Q: The target is the lipoyl-binding domain of probable glycine cleavage system H protein 2 from Sulfurisphaera tokodaii: VIVVGITDIAQTMAGKVVKVRLKKKGTKVERGKPVATMESGKWAGPVPAPASGEIIDVNPDVEKNPVLVNQDPYGKGWLVKMK

The starting antibody Fv, numbered sequentially along each chain, is: VH: QVQLVQSGAEVKKPGASVKVSCKASGYTSINSYINWMRQAPGQGLEWMGWIDLKKGKTTYADKFQGRVTFTLDTSISTAYMELSRLRSDDTAVYYCARLDRVNMYLEYWGQGTLVTVSS VL: DVVMTQSPLSLPVTLGQPASISCRSSQSYVDDFGDDLLHWYLQKPGQSPQLLIYLVEERDSGVPDRFSGSGSGTDFTLKISRVEAEDVGVYYCMQSVQGRFTFGQGTKLEIK

Predicted starting complex, target first:
Amino acid sequence: VIVVGITDIAQTMAGKVVKVRLKKKGTKVERGKPVATMESGKWAGPVPAPASGEIIDVNPDVEKNPVLVNQDPYGKGWLVKMK
Amino acid sequence: QVQLVQSGAEVKKPGASVKVSCKASGYTSINSYINWMRQAPGQGLEWMGWIDLKKGKTTYADKFQGRVTFTLDTSISTAYMELSRLRSDDTAVYYCARLDRVNMYLEYWGQGTLVTVSS
Amino acid sequence: DVVMTQSPLSLPVTLGQPASISCRSSQSYVDDFGDDLLHWYLQKPGQSPQLLIYLVEERDSGVPDRFSGSGSGTDFTLKISRVEAEDVGVYYCMQSVQGRFTFGQGTKLEIK
């Protein structure tokens, strides 16, 4: 199981995240293709899959409260889980 | 804050062209699209197409293909819509709007530009 | 081409009463993210359209919770649980299919 989030470096460059949309549970995604898309004050674009696999869980909290991606990147700010 | 300010109202004769500007301020990313819509008096909204702010690629609704051209001047953050061979049924308010790429809706709208085509 | 059909086209409502607007698409479309790209706009008199609901059921920031959206496939509904005077205007659904957008004809909501 791979937990997908943003790295410390990517979070620093992205700035405050204001919008997040996640692919749905059950979607098969190739490595490098988007599992999510997001927008901050400085950047907008895809979050690529780190490996090919299936999305088995998605975090509804970050779609409702995108700043969690910044505030708790190692905990509640996760995006999707893959196998 | 993103704001879109359009050029002022225009009166044209049939057969002429019109070029409407849409100036953006407060952009946080150029990785988006400007969409153009129009609304004839008393009628609904009609999508005309979009221009990719990063690449300049355009897509036109079939109805307007061959008569409409979208362009950019990135040095002044301005998109343009030019409609040629105007007819009286082109009388409408023309809107620009910025696409929210995350959720695929039209987020920020210009105030509209009335174009009147009359003989 | 996609055709979006709204019903009713004219909707007189008594203040404080519920309202319901139907939107039917000629084409079902679920994007790569698994969402129906169906949105609702309100155009108040003399104003540009403003977003109310996106992705079928998500309220835009600042939109009161008396507005709700539902539906899937080709059939979608916007509901107002209790109509207020500020709700007057024309409501549009809009669907995006492969980067192309189509609006419904509009539903004019009026206070009777």
């Amino acid at each position: 199981v791979i937990v997908v989030g943003i790295t410390d470096i990517a979070q620093t460059m992205a700035g405050k995240v204001v919008k997040v949309r996640l692919k749905k549970k059950g979607t098969k995604v190739e490595r490098g293709k988007p599992v999510a898309t997001m927008e901050s004050g400085k950047w907008a674009g895809p979050v690529p899959a780190p490996a090919s696999g299936e999305i088995i869980d998605v975090n509804p909290d970050v779609e409702k409260n995108p700043v969690l991606v910044n505030q708790d990147p190692y905990g509640k700010g996760w995006l999707v889980k893959m196998k | 804050q993103v704001q879109l300010v359009q050029s002022g109202a225009e009166v044209k004769k049939p057969g002429a062209s019109v070029k409407v500007s849409c100036k953006a301020s407060g952009y946080t990313s150029i990785n988006s699209y400007i969409n153009w819509m129009r609304q004839a008096p008393g009628q609904g909204l009609e999508w005309m197409g979009w221009i990719d702010l990063k690449k300049g690629k355009t897509t036109y609704a079939d109805k307007f293909q061959g008569r409409v051209t979208f362009t950019l001047d990135t040095s002044i953050s301005t998109a343009y819509m030019e409609l040629s061979r105007l007819r009286s049924d082109d009388t409408a308010v023309y809107y620009c709007a910025r696409l929210d790429r995350v959720n695929m809706y039209l987020e920020y709208w210009g105030q509209g530009t009335l174009v009147t085509v009359s003989s | 081409d996609v055709v979006m059909t709204q019903s009713p086209l004219s909707l007189p409502v008594t203040l404080g009463q519920p309202a319901s607007i139907s939107c039917r698409s000629s084409q079902s479309y679920v994007d790569d993210f698994g969402d129906d790209l169906l949105h609702w706009y309100l155009q108040k008199p003399g104003q540009s359209p403003q977003l109310l609901i996106y992705l079928v059921e998500e309220r835009d920031s600042g939109v009161p919770d008396r507005f709700s959206g539902s539906g899937s496939g080709t059939d979608f509904t916007l509901k107002i649980s209790r109509v207020e005077a500020e709700d007057v205007g024309v409501y549009y659904c809009m669907q995006s299919v492969q980067g192309r957008f189509t609006f419904g004809q509009g539903t004019k909501l009026e206070i009777k």

A: Every structure and binding outcome here is a computational prediction, not an assay result.

Q: What does light-chain Phe33Trp do in the first trial?

A: It is predicted to be harmful, so the starting design remains the template. In CDR-L1, Phe33 lies against target Arg21, Leu22, Lys23, Ala36 and Thr37. Tryptophan also reaches target Pro34 and Val35, but loses a backbone hydrogen bond to Lys24. Elsewhere, heavy-chain Val102 leaves target Val20 and Met38, while heavy-chain Tyr27 gains contacts. The larger ring may shift the whole antibody.

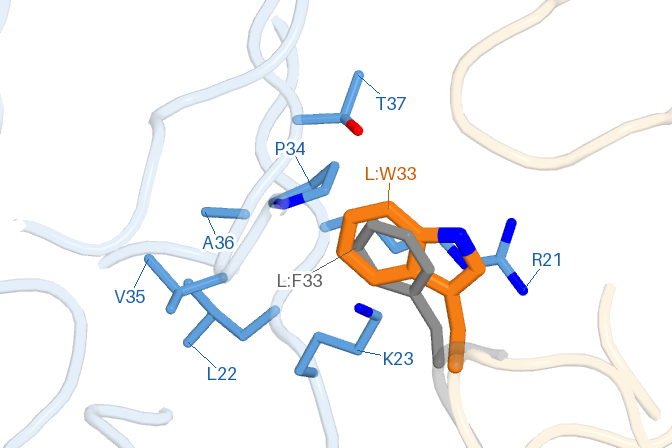
Light-chain Phe33Trp, with the old side chain gray, the new one orange and target residues, including Arg21, Lys23 and Pro34, blue. Here and below, any dashes link polar atoms that lie close in one sampled model; the description keeps to bonds found in a majority of the models.

Q: What about heavy-chain Val102Gln with light-chain Asp31Trp + Asp32Tyr + Asp35Gln?

A: The calculation strongly disfavors this set. In the template, light-chain Asp31 and Asp35 form salt bridges with target Arg21, Asp35 also pairs with target Lys24, and Asp32 grazes target Lys23. Heavy-chain Val102, in CDR-H3, nestles among target Lys19, Val20, Arg21, Met38 and Glu39. The mutant cannot be placed reliably. Lost charge pairing and packing are plausible causes, but no single mutation can be blamed.

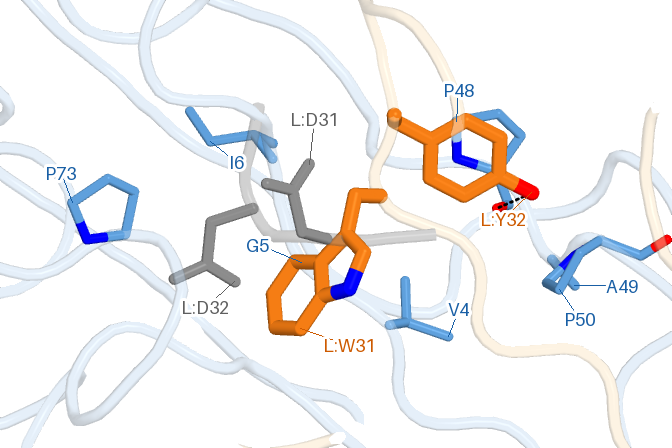
Light-chain Asp31Trp + Asp32Tyr, with the old binder overlaid on the new pose, near target Val4, Ile6, Pro48 and Pro50.

Q: How does heavy-chain Tyr33Leu + Val102Phe fare?

A: It is predicted to be very harmful, leaving no dependable binding geometry. Heavy-chain Tyr33 has no stable target contact, whereas Val102 both packs and hydrogen-bonds through its backbone to target Arg21. Phenylalanine may be too large there, though losing the tyrosine could also matter.

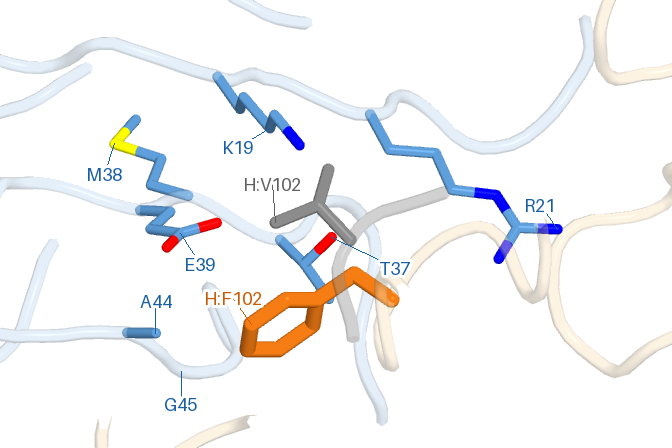
Heavy-chain Val102Phe among target residues including Lys19, Arg21, Met38 and Glu39.

Q: And heavy-chain Asn103Asp alone?

A: It is strongly disfavored. This CDR-H3 asparagine only brushes target Arg21, and the aspartate variant has no trustworthy placement. An acid near arginine might seem attractive, and the contacts do not explain the result.

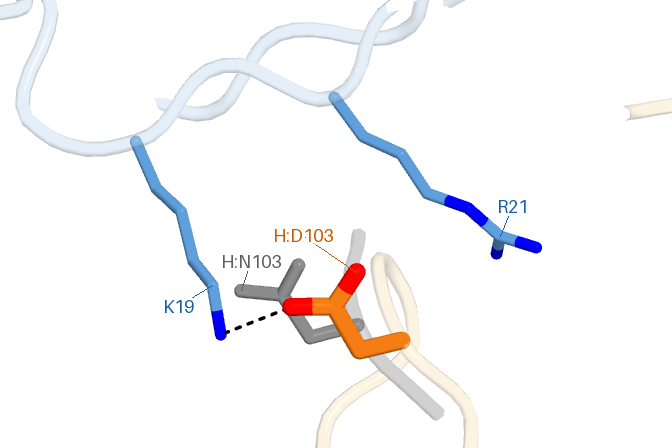
Heavy-chain Asn103Asp beside target Lys19 and Arg21.

Q: What happens with heavy-chain Val102Pro + Asn103Asp and light-chain Val30Lys + Asp35Asn?

A: This is also predicted to be very harmful, with the docking left uncertain. Proline removes the backbone NH at heavy-chain 102, and asparagine removes the charge that light-chain Asp35 offers target Arg21 and Lys24. Light-chain Val30 has no regular contact to lose. These effects cannot be separated, and Asn103Asp is already strongly disfavored alone.

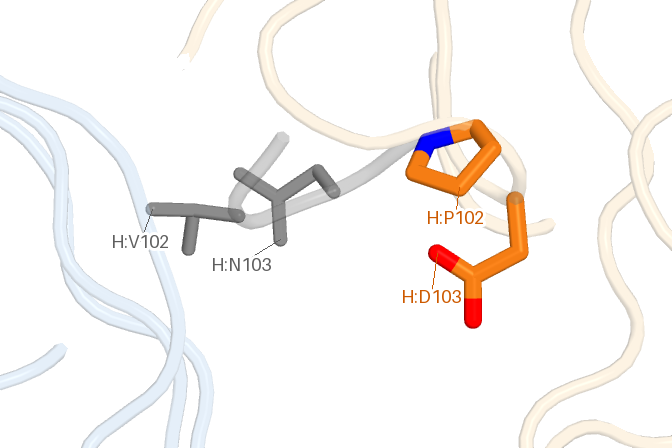
Heavy-chain Val102Pro + Asn103Asp, with the old binder overlaid on the new pose and no target residue close enough to draw.

Q: What does light-chain Asp32Glu do?

A: It is predicted to be slightly helpful and joins the template. Aspartate only grazes target Lys23, while glutamate packs against it. The extra methylene probably supplies reach while keeping a negative charge beside this basic patch.

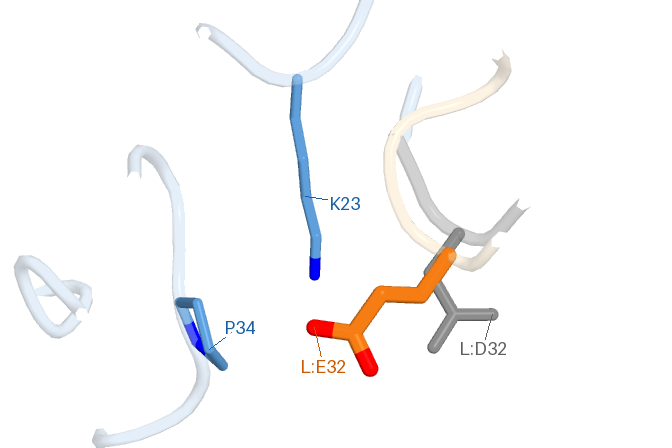
Light-chain Asp32Glu with target Lys23 and Pro34.

Q: How about heavy-chain Glu107Ser?

A: It is predicted to be harmless but brings no gain, so the template keeps glutamate. Serine gives up a salt bridge to target Lys19. Other contacts rearrange: heavy-chain Tyr27 gains a hydrogen bond to the target Lys42 backbone, and heavy-chain Arg101 replaces Asn31 in bonding to the target Ala44 backbone. These may compensate, or the bridge may contribute little.

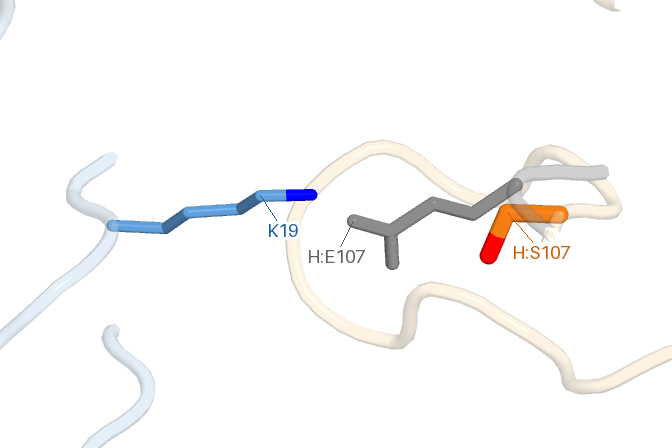
Heavy-chain Glu107Ser with target Lys19.

Q: What comes of heavy-chain Asn103Tyr?

A: The calculation strongly disfavors it. Where asparagine skims target Lys19 and Arg21, tyrosine rests on Arg21 and hydrogen-bonds to the Val20 backbone. However, heavy-chain Val102 loses target Val20 and Thr37, and CDR-H1 contacts rearrange. The ring seems to gain its contacts at its neighbor's expense.

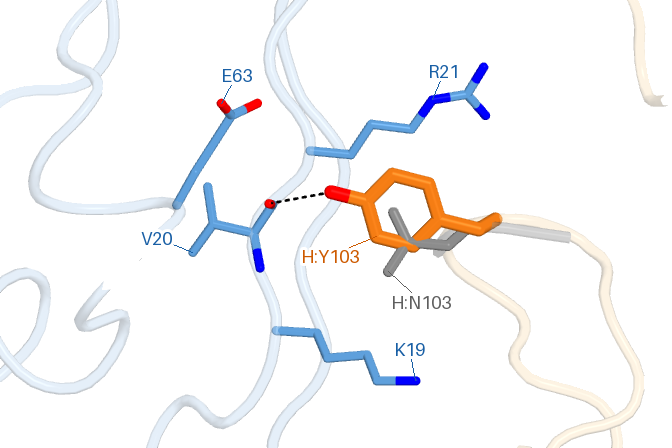
Heavy-chain Asn103Tyr with target Lys19, Val20, Arg21 and Glu63.

Q: And heavy-chain Glu107Trp with light-chain Phe33Tyr + Gly34Gln + Asp35Ile?

A: The combination is predicted to be very harmful and yields no reliable complex. It removes the acids that pair with target Lys19, Arg21 and Lys24, adds a hydroxyl to the well-packed light-chain Phe33, and replaces a flexible glycine near target Lys24. Since heavy-chain Glu107 can give way to serine, losing light-chain Asp35 is a likelier problem than losing that acid, though added bulk could also matter.

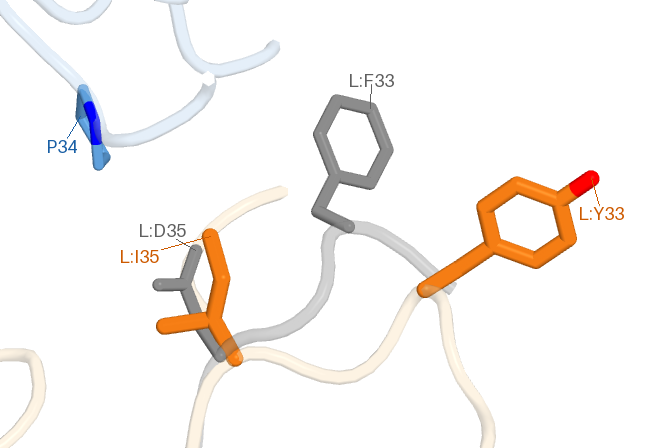
Light-chain Phe33Tyr + Asp35Ile, with the old binder overlaid on the new pose, near target Pro34.

Q: What is the effect of heavy-chain Arg101Gln?

A: It is slightly favored and is carried forward. Both side chains make only glancing contact with target Ala44, so the contacts offer no explanation. Removing a positive charge from CDR-H3 may suit this lysine-rich site.

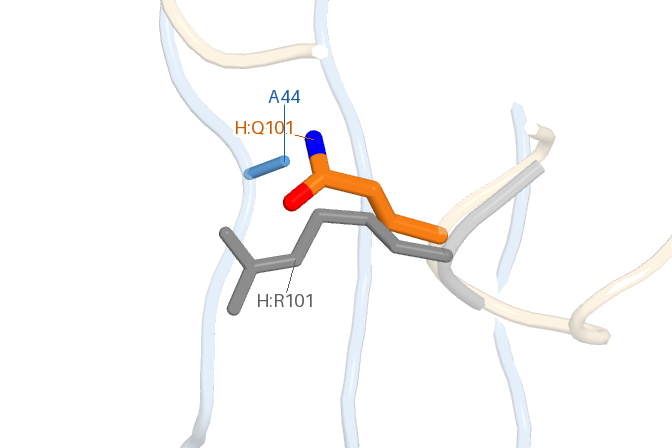
Heavy-chain Arg101Gln near target Ala44.

Q: How does heavy-chain Asn103Tyr fare on this template?

A: Again it is predicted to be very harmful. Tyrosine trades asparagine's faint contacts for the same hold on target Val20 and Arg21, and heavy-chain Val102 again loses target Val20 and Thr37. Heavy-chain Arg98 also loses its salt bridge to target Glu39. The repetition supports the idea that tyrosine unseats CDR-H3.

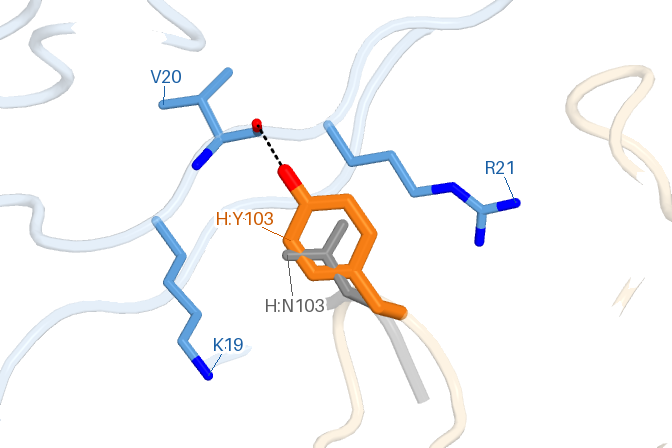
Heavy-chain Asn103Tyr beside target Lys19, Val20 and Arg21.

Q: What about heavy-chain Ser29Leu + Ser32Ala + Lys55Asn + Lys57Glu?

A: This is predicted to be helpful, and all four mutations enter the template. In CDR-H1, Ser29 scarcely reaches target Gly41, whereas leucine lies against target Glu39, Lys42 and Trp43, whose methylenes and aromatic ring suit a nonpolar partner. Heavy-chain Gln101 also settles onto target Ala44, although heavy-chain Arg98 nears the like-charged target Lys19. The other three positions make no lasting contact before or after. Leucine is a plausible contributor, but so is the reduced positive charge, and the trial isolates neither.

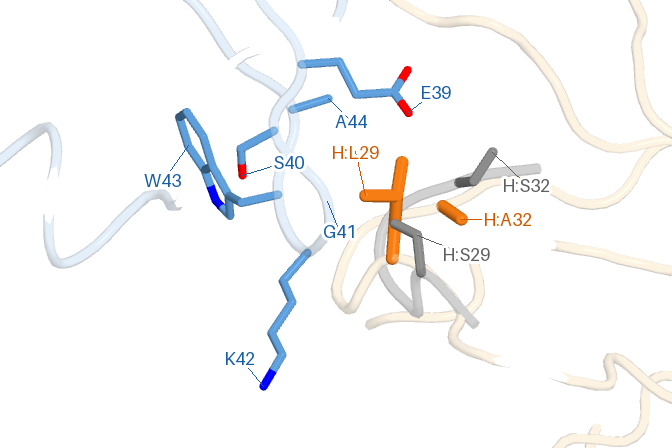
Heavy-chain Ser29Leu + Ser32Ala with the target stretch from Glu39 to Ala44.

Q: What does light-chain Leu37Trp do?

A: It is strongly disfavored. Either residue only skirts target Arg21, but across the interface heavy-chain Leu29 loses target Glu39 and Lys42, and heavy-chain Tyr27 loses its packing against target Gly41. Heavy-chain Asn31 gains contacts in that region instead. The bulky ring may alter how the Fv sits.

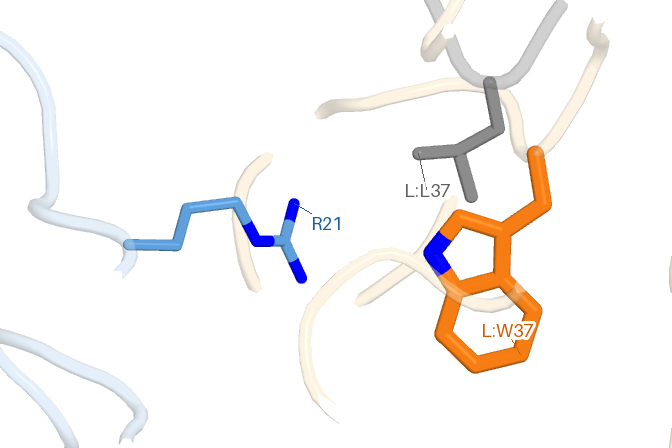
Light-chain Leu37Trp near target Arg21.

Q: And heavy-chain Thr28Ile with light-chain Gln98Glu?

A: The pair is predicted to be slightly helpful and is kept. Neither position, in CDR-H1 and CDR-L3 respectively, touches the target consistently before or after, so direct contacts do not account for the gain.

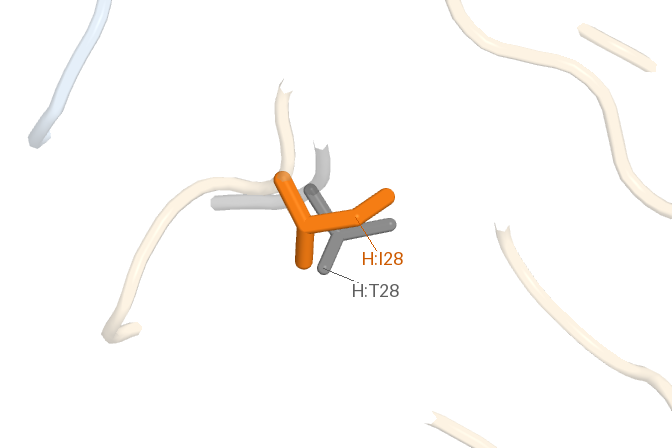
Heavy-chain Thr28Ile, with no target residue close enough to draw.

Q: Which design comes out best overall?

A: The calculation favors this one: VH: QVQLVQSGAEVKKPGASVKVSCKASGYILINAYINWMRQAPGQGLEWMGWIDLKNGETTYADKFQGRVTFTLDTSISTAYMELSRLRSDDTAVYYCARLDQVNMYLEYWGQGTLVTVSS VL: DVVMTQSPLSLPVTLGQPASISCRSSQSYVDEFGDDLLHWYLQKPGQSPQLLIYLVEERDSGVPDRFSGSGSGTDFTLKISRVEAEDVGVYYCMQSVEGRFTFGQGTKLEIK

It carries heavy-chain Thr28Ile + Ser29Leu + Ser32Ala + Lys55Asn + Lys57Glu + Arg101Gln and light-chain Asp32Glu + Gln98Glu. It is predicted to be far better than the start, with moderate confidence in the modelled interface.

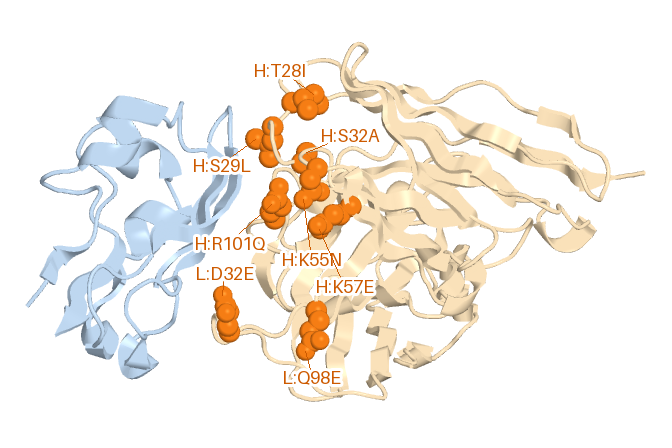
The final complex, with the target pale blue, the binder pale orange and side chains that differ from the start as orange spheres.

Q: What does this target want from a binder?

A: The predictions favor acids facing its basic residues: light-chain Asp31 and Asp35 at target Arg21, Asp35 also at target Lys24, the longer light-chain Glu32 at target Lys23, and heavy-chain Asp100 at target Lys19. The additional bridge from heavy-chain Glu107 appears dispensable.

For packing, the favored designs keep compact valine at heavy-chain 102 against the target's strands and phenylalanine at light-chain 33. The best also places heavy-chain Leu29 against target Trp43. Evidence for the valine, leucine and light-chain aspartates comes from contacts and combined mutations, and for Asp100 from contacts alone.

The predictions disfavor tryptophan at light-chain 33 or 37, aspartate or tyrosine in place of heavy-chain Asn103, and combinations that strip the CDR-L1 acids or replace heavy-chain Val102. Extra contacts from a large ring seem a poor trade when they disturb packing elsewhere.